Student: The target is proteinase inhibitor I13 (potato inhibitor I) from Corchorus, possibly one domain of it: MSSYQDGGKSSCQETVVEKEETVKENRDFDDGKKRSWPELKGENVEIAKATILKERPDVYVVVLPEGAPWTMDYRSNRVRLAVNEKDQVVNVPVIG

The starting nanobody is: EVQLVESGGGLVQAGGSLRLSCVASGIDIGGRQMAWYRQPPGNERDWVATIAEGLLVLADSVKGRFTVSRDNAKNTLYLQMNSLEPEDTATYYCWDPERGIWGQGTLVTVSS

Tutor: All structures and binding effects here are model predictions, and none is an experimental measurement.

Student: The first trial is Thr50Ile + Val57Ile + Leu58Ile + Ala59Ile, in the binder's CDR2. What happens?

Tutor: Val57 rests against target Lys54, which Leu58 brushes. Thr50 grazes target Leu53 and Pro57, and Ala59 has no stable contact. The set is expected to reduce affinity, so the starting design remains the template, our best so far. Ile50 packs against target Pro57 and Ile57 against Leu53 and Lys54, but the binder shifts. Its Leu55 leaves target Lys49, and its Asp60 loses a salt bridge to target Lys54, which may outweigh the added packing.

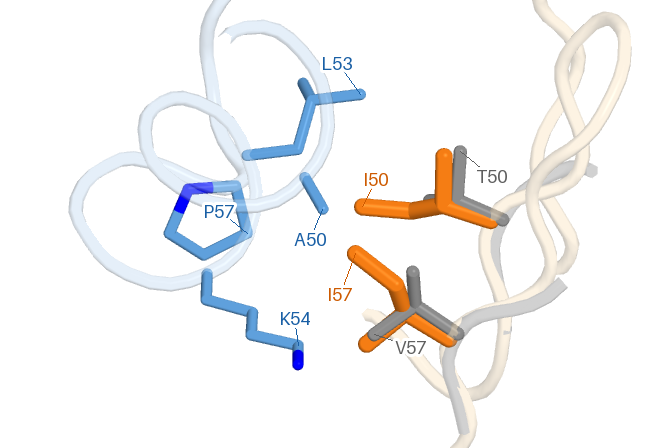
Val57Ile and Thr50Ile, with the old binder overlaid on the new pose, old side chains gray, new ones orange, and target Ala50, Leu53, Lys54 and Pro57 blue. These views use one predicted model apiece and draw its polar contacts as dashes; some don't hold up in repeat predictions, and the text doesn't count them.

Student: What about Ala52Leu, also in CDR2?

Tutor: Ala52 makes no lasting contact. The edit is expected to enhance affinity and enters the template. Leucine reaches target Lys49, probably using the hydrocarbon stretch of the lysine as a nonpolar surface.

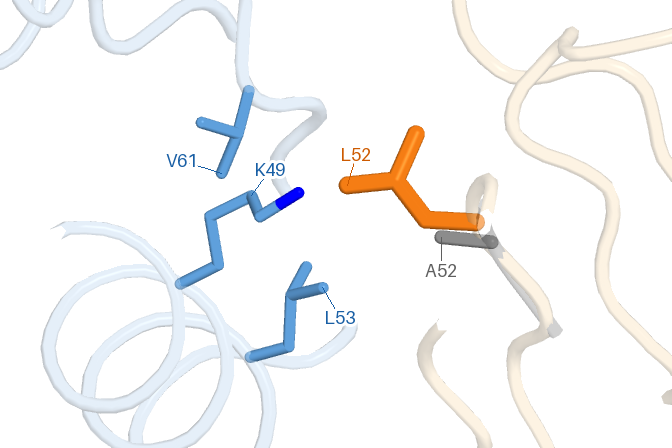
Ala52Leu beside target Lys49, Leu53 and Val61.

Student: And Val57Glu?

Tutor: The valine lies against target Lys54. Glutamate is expected to reduce affinity greatly, and no reliable binding arrangement emerges. An acid near lysine can look attractive, but this spot probably depends on nonpolar packing.

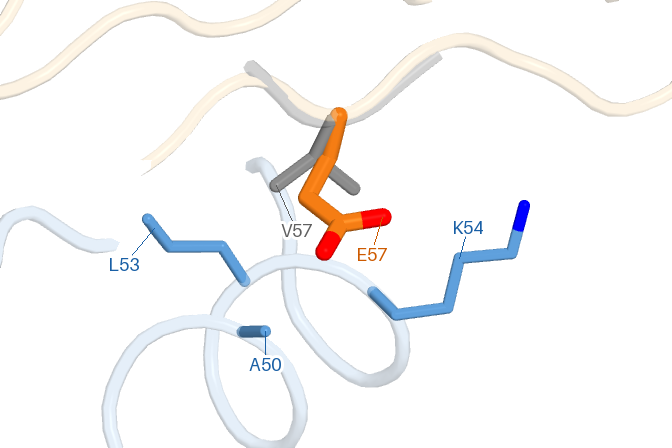
Val57Glu overlaid on the earlier pose, with target Ala50, Leu53 and Lys54.

Student: How does Leu55Phe fare?

Tutor: This CDR2 leucine covers Lys49 and Ala50 on the target's helix. The swap is expected to reduce affinity sharply. The binder can't be placed with confidence, so I can only infer that a rigid ring fits the helix less well than leucine.

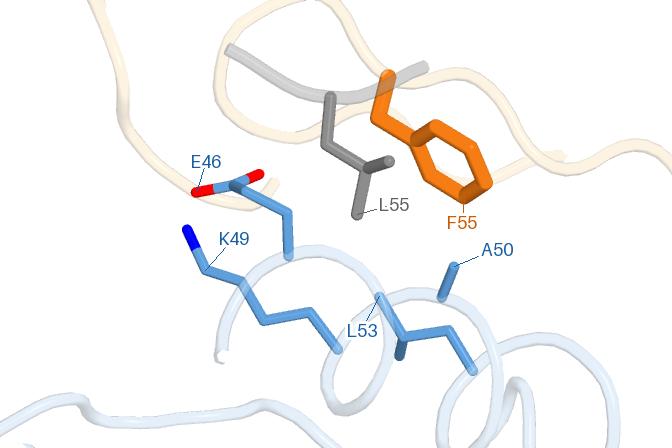
Leu55Phe near target Glu46, Lys49, Ala50 and Leu53.

Student: What does Gln33Glu do in CDR1?

Tutor: Gln33 packs against target Leu53 and Tyr60 and hydrogen-bonds to the backbone of Val59 and Val61. The edit is expected to reduce affinity severely, leaving no dependable pose. Glutamate has a similar shape, but it can't donate hydrogen bonds as the amide does, and it would probably bury a charge.

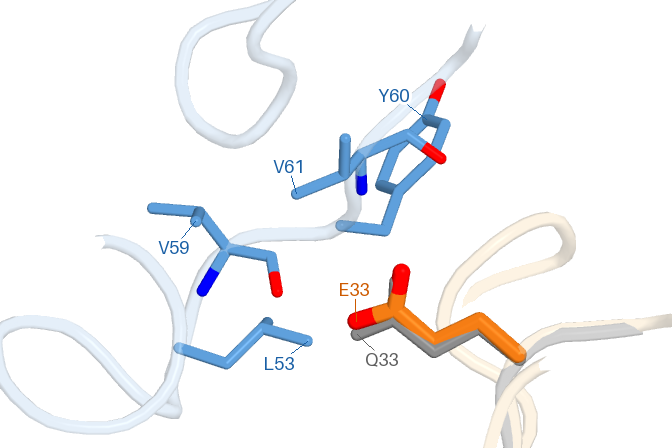
Gln33Glu overlaid on the earlier pose, with target Leu53, Val59, Tyr60 and Val61.

Student: What comes of Leu52Phe?

Tutor: The template's Leu52 leans on target Lys49. Phenylalanine is expected to reduce affinity. It touches target Lys49, Leu53 and Val61, while binder Glu53 gains a salt bridge to that lysine. However, Glu53 also nears target Glu46, and binder Pro97 loses its backbone hydrogen bond to target Asn77. Accommodating the ring may strain the rest of the interface.

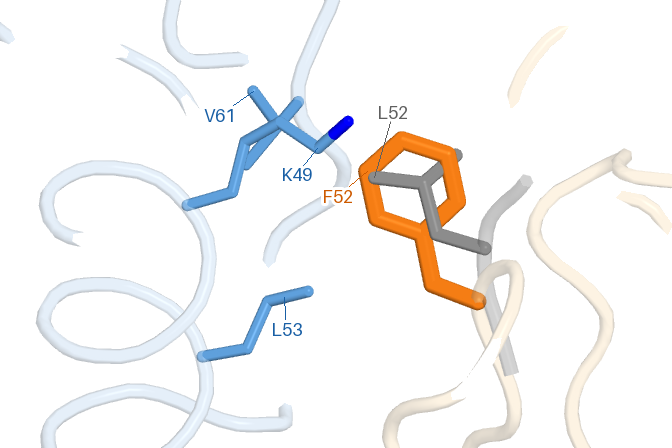
Leu52Phe with target Lys49, Leu53 and Val61.

Student: And Leu52Ser?

Tutor: Again the starting contact is with target Lys49, and this edit too is expected to reduce affinity. Serine hardly reaches the lysine. Leucine seems to offer the reach that alanine and serine lack without phenylalanine's bulk.

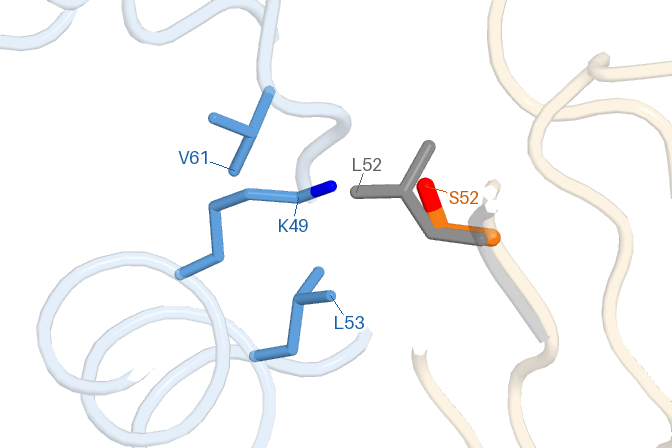
Leu52Ser with target Lys49, Leu53 and Val61.

Student: How about Leu52Asp + Glu53Asp + Val57Ile + Trp95Val?

Tutor: Leu52 sits on target Lys49, which Glu53 skims. Val57 meets target Lys54, and Trp95 in CDR3 meets target Asp58. Together the edits are expected to reduce affinity greatly, with no trustworthy pose. Losing leucine's packing may contribute, but no edit is isolated.

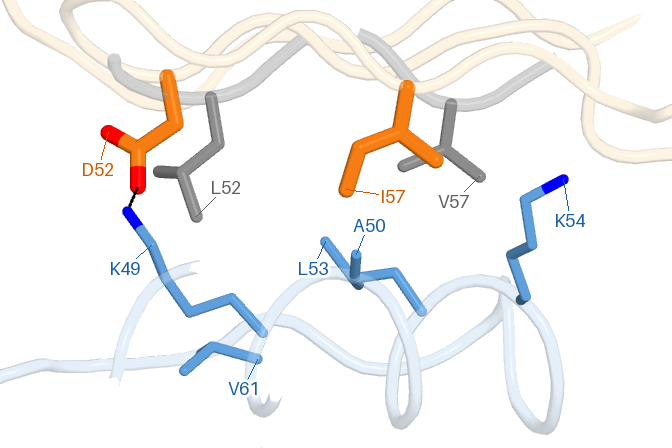
Val57Ile and Leu52Asp near target Lys49, Leu53 and Lys54.

Student: What about Leu52Ala + Gly54Tyr + Ala59Met + Pro97Ile?

Tutor: Leu52 contacts target Lys49, Gly54 grazes target Glu46, and Ala59 has no regular partner. Pro97, in CDR3, rests on target Tyr60 and bonds through its backbone to Asn77. This combination is expected to reduce affinity steeply, and its placement is uncertain. It undoes the earlier leucine gain and may loosen CDR3, though the causes can't be separated.

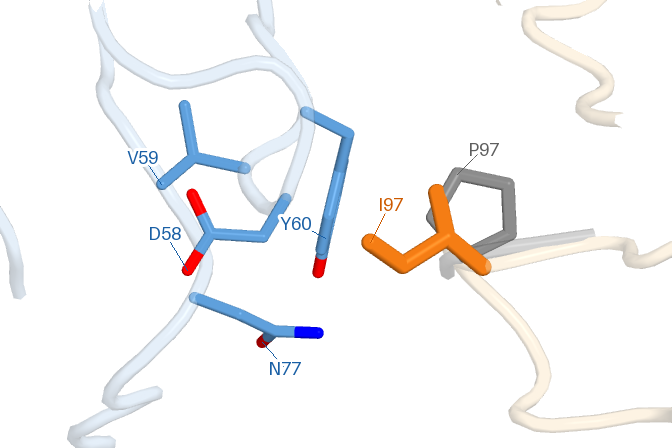
Pro97Ile beside target Asp58, Val59, Tyr60 and Asn77.

Student: What happens with Gln33Asn?

Tutor: Gln33 lies against target Leu53 and Tyr60 while bonding to the backbone of Val59 and Val61. Asparagine is expected to reduce affinity greatly, and gives no convincing pose. It keeps the amide but is a carbon shorter, so reach probably matters too.

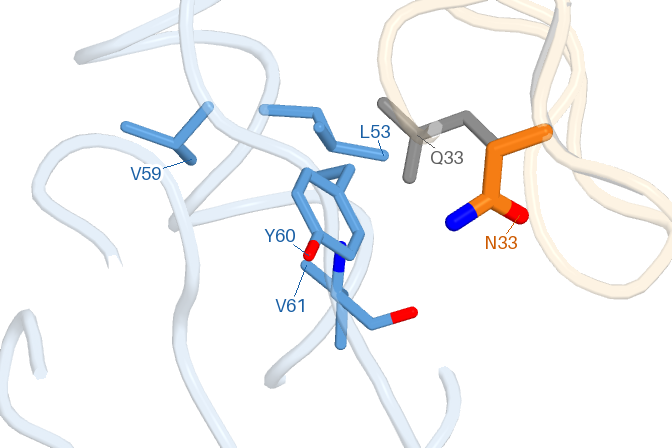
Gln33Asn overlaid on the earlier pose, with target Leu53, Val59, Tyr60 and Val61.

Student: And Arg99Leu, in CDR3?

Tutor: Arg99 has no persistent target contact. Replacing it is expected to enhance affinity, so Leu99 joins Leu52 in the template. Leu99 has no steady contact either, but binder Glu53 gains a salt bridge to target Lys49. The effect seems indirect, and the contacts don't show how it arises.

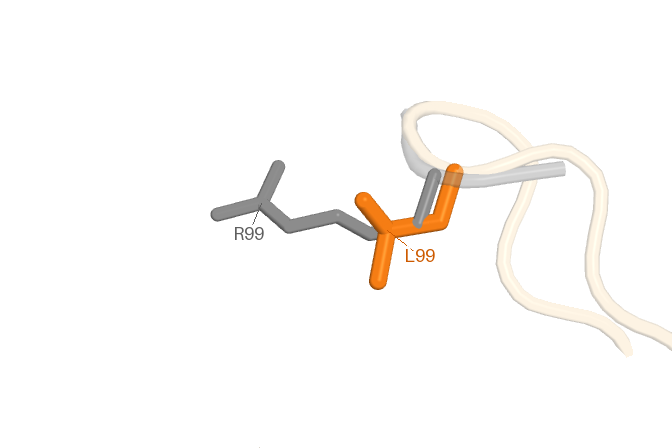
Arg99Leu, with no target residue close enough to draw.

Student: What does Leu58Tyr do?

Tutor: The backbone of this CDR2 leucine hydrogen-bonds to target Lys54. Tyrosine is expected to enhance affinity and is carried forward. It only brushes that lysine, but binder Leu52 and Val57 now pack against target Leu53 as binder Thr50 eases away. The benefit may come from CDR2 settling differently on the helix.

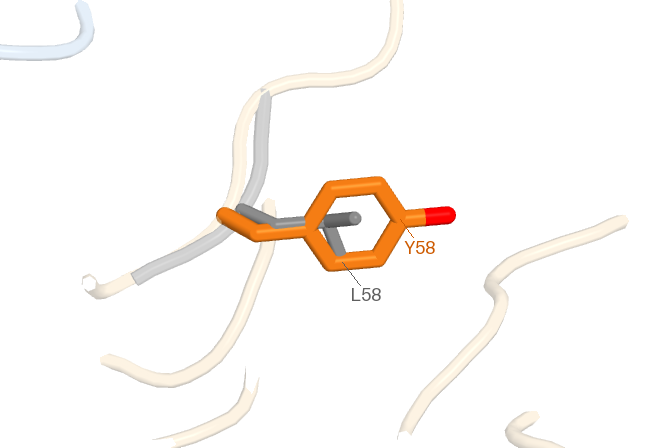
Leu58Tyr, with no target residue within drawing range.

Student: How does Thr50Ala + Leu52Thr + Trp95Asp + Glu98Phe fare?

Tutor: Thr50 skims target Leu53, and Leu52 covers target Lys49 and Leu53. In CDR3, Trp95 lies on target Asp58 and Glu98 on target Tyr60. The set is expected to reduce affinity sharply, without a credible pose. Shortening Leu52 and putting an acid near target Asp58 are both plausible causes.

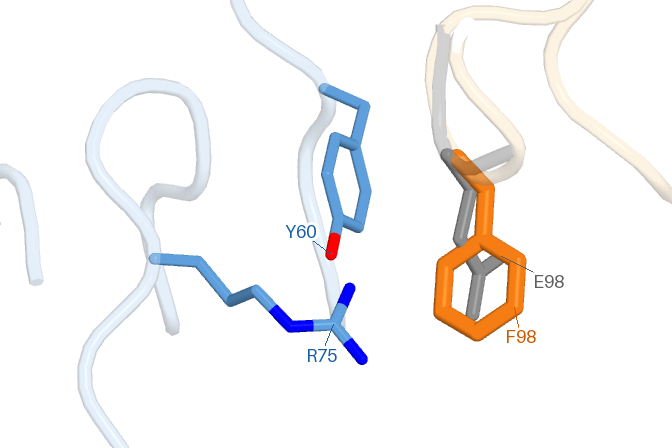
Glu98Phe overlaid on the earlier pose, with target Tyr60 and Arg75.

Student: What about Gly100Arg?

Tutor: This CDR3 glycine has no stable contact. The edit is expected to leave affinity about the same, so the template stands. Arginine hydrogen-bonds to target Ser76 and Asn77 but sits near the positive Arg75, and binder Trp95 comes off target Asp58. Gains and costs may cancel.

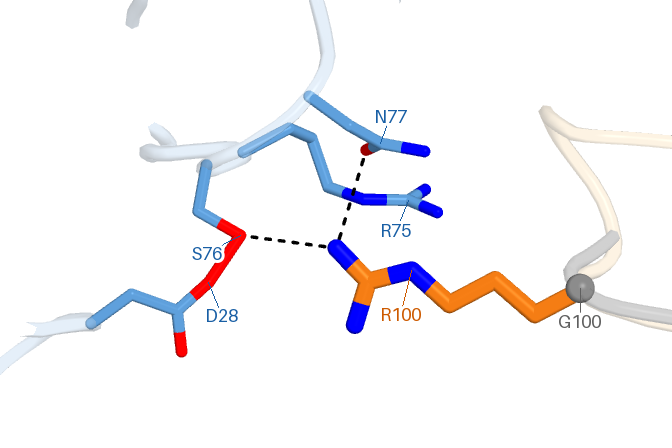
Gly100Arg with target Asp28, Arg75, Ser76 and Asn77.

Student: And Asp28Ser + Gly54Ser + Glu98Gln + Gly100Arg?

Tutor: Glu98 rests on target Tyr60, while CDR1's Asp28 and both glycines lack steady contacts. This set is expected to enhance affinity, and all of it enters the template. Gln98 keeps that packing and adds a backbone hydrogen bond to target Arg75. Arg100 makes the same trade as before, and neither serine engages the target. Since Gly100Arg alone changes little, the other edits probably matter, perhaps by removing negative charge or working with the arginine.

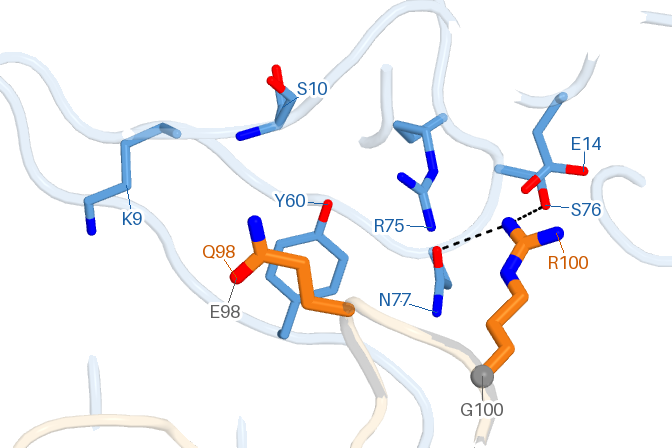
Gly100Arg and Glu98Gln, with the old binder overlaid on the new pose, near target Tyr60, Arg75, Ser76 and Asn77.

Student: What comes of Leu52Val + Glu53Leu + Tyr58Asp + Ala59Gly?

Tutor: Leu52 packs against target Lys49 and Leu53, and Glu53 pairs with that lysine near target Glu46. Tyr58's backbone bonds to target Lys54 in this template, and Ala59 grazes it. These edits are expected to reduce affinity. The backbone bond survives, but binder Val52 only skims target Leu53, and the new leucine only skims target Lys49. Lost packing and the missing salt bridge are likely reasons.

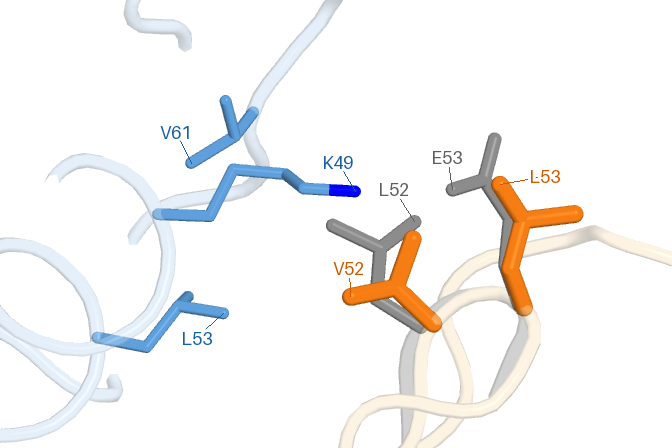
Leu52Val and Glu53Leu beside target Lys49, Leu53 and Val61.

Student: And Leu52Val + Glu53Leu + Tyr58Leu + Gln98Leu?

Tutor: The CDR2 residues start with those same helix contacts, and Gln98 engages target Tyr60 and Arg75. Here the set is expected to reduce affinity greatly. Binder positions 52 and 53 weaken as before, while 58 keeps its backbone bond. Leu98 holds target Tyr60 but loses the bond to Arg75. Binder Arg100 also releases target Ser76, and binder Gln33 leaves target Leu53. Disturbing both helix and loop contacts may explain the larger drop.

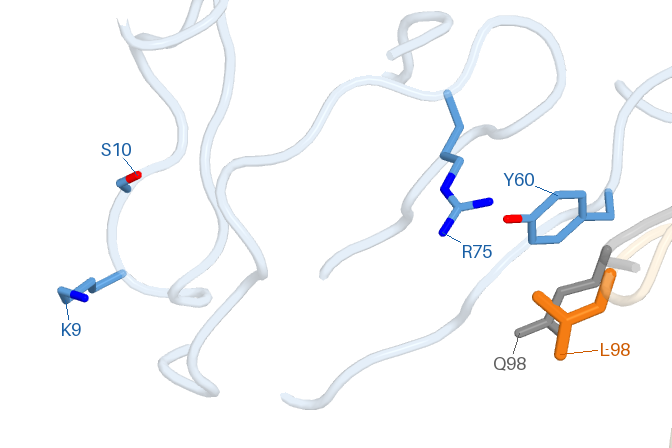
Gln98Leu with target Lys9, Ser10, Tyr60 and Arg75.

Student: How about Gln33Trp?

Tutor: In the template, Gln33 still touches target Leu53 and Tyr60 and bonds to the backbone of Val59 and Val61. Tryptophan is expected to reduce affinity severely, and no clear pose emerges. Its ring is probably too large and can't reproduce the amide's bonding.

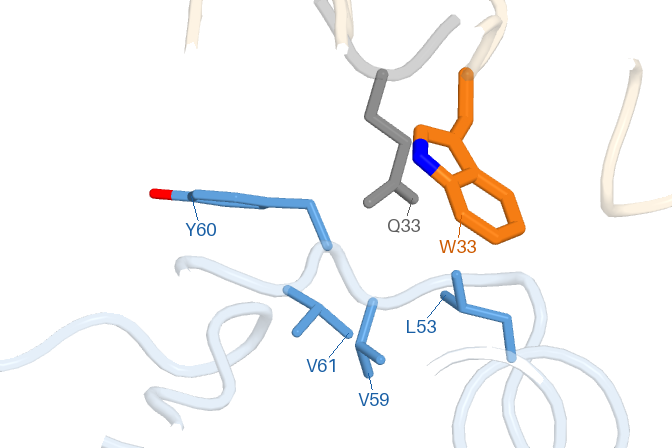
Gln33Trp among target Leu53, Val59, Tyr60 and Val61.

Student: What happens with Leu55Ala + Leu56Glu + Gln98Pro + Arg100Lys?

Tutor: Leu55 covers target Lys49 and Ala50, while Leu56 has no regular partner. Gln98 engages target Tyr60 and Arg75, and Arg100 bonds to target Ser76 and Asn77. The combination is expected to reduce affinity greatly. Pro98 preserves glutamine's contacts, but Lys100 bonds only to target Ser76, and neither Ala55 nor Glu56 holds the target. Binder Glu53 loses its salt bridge, and Val57 slips off target Leu53. A looser hold on the helix is a plausible cause.

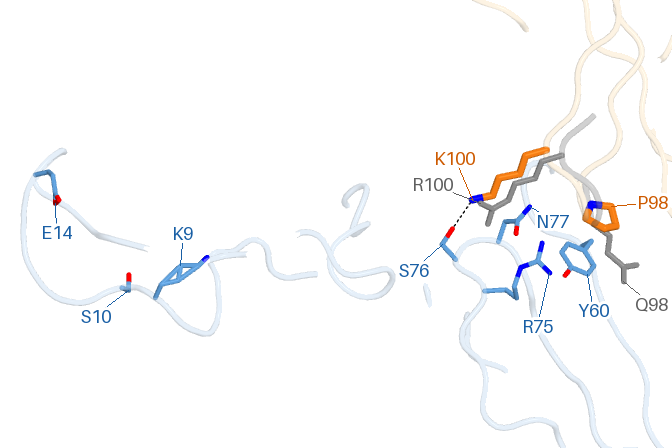
Arg100Lys and Gln98Pro near target Tyr60, Arg75, Ser76 and Asn77.

Student: Which design is best overall?

Tutor: The template carrying Asp28Ser + Ala52Leu + Gly54Ser + Leu58Tyr + Glu98Gln + Arg99Leu + Gly100Arg. These edits are expected to enhance affinity greatly over the start, and the interface is confidently predicted. Its sequence is: EVQLVESGGGLVQAGGSLRLSCVASGISIGGRQMAWYRQPPGNERDWVATILESLLVYADSVKGRFTVSRDNAKNTLYLQMNSLEPEDTATYYCWDPQLRIWGQGTLVTVSS

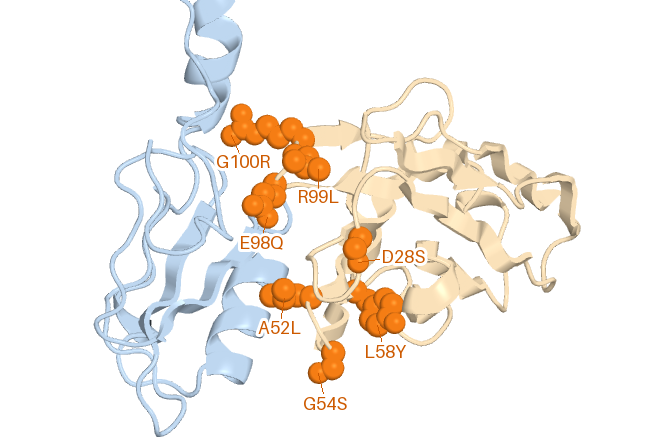
The final complex, with the target pale blue, the binder pale orange and side chains that differ from the start as orange spheres.

Student: So what does this target want from a binder?

Tutor: The predictions favor glutamine at binder position 33, where its amide reaches the backbone of target Val59 and Val61. Along the target's helix, from Lys49 to Lys54, they favor aliphatic side chains: binder Leu52, Leu55 and Val57. Binder Glu53 and Asp60 flank these with salt bridges to the lysines, and framework Trp47 rests on target Pro57.

In CDR3, they favor Pro97 and Gln98 against target Tyr60, with backbone bonds to the target's Arg75 to Asn77 loop. Binder Arg100 bonds there too, though it brings no predicted gain alone, while Tyr58 and Leu99 seem to help indirectly.

They argue against an acidic, shorter or bulkier residue at binder position 33, phenylalanine at 52 or 55, small residues at 52, and an acid at 57. Extra contacts appear to help only when the rest of the interface can accommodate them.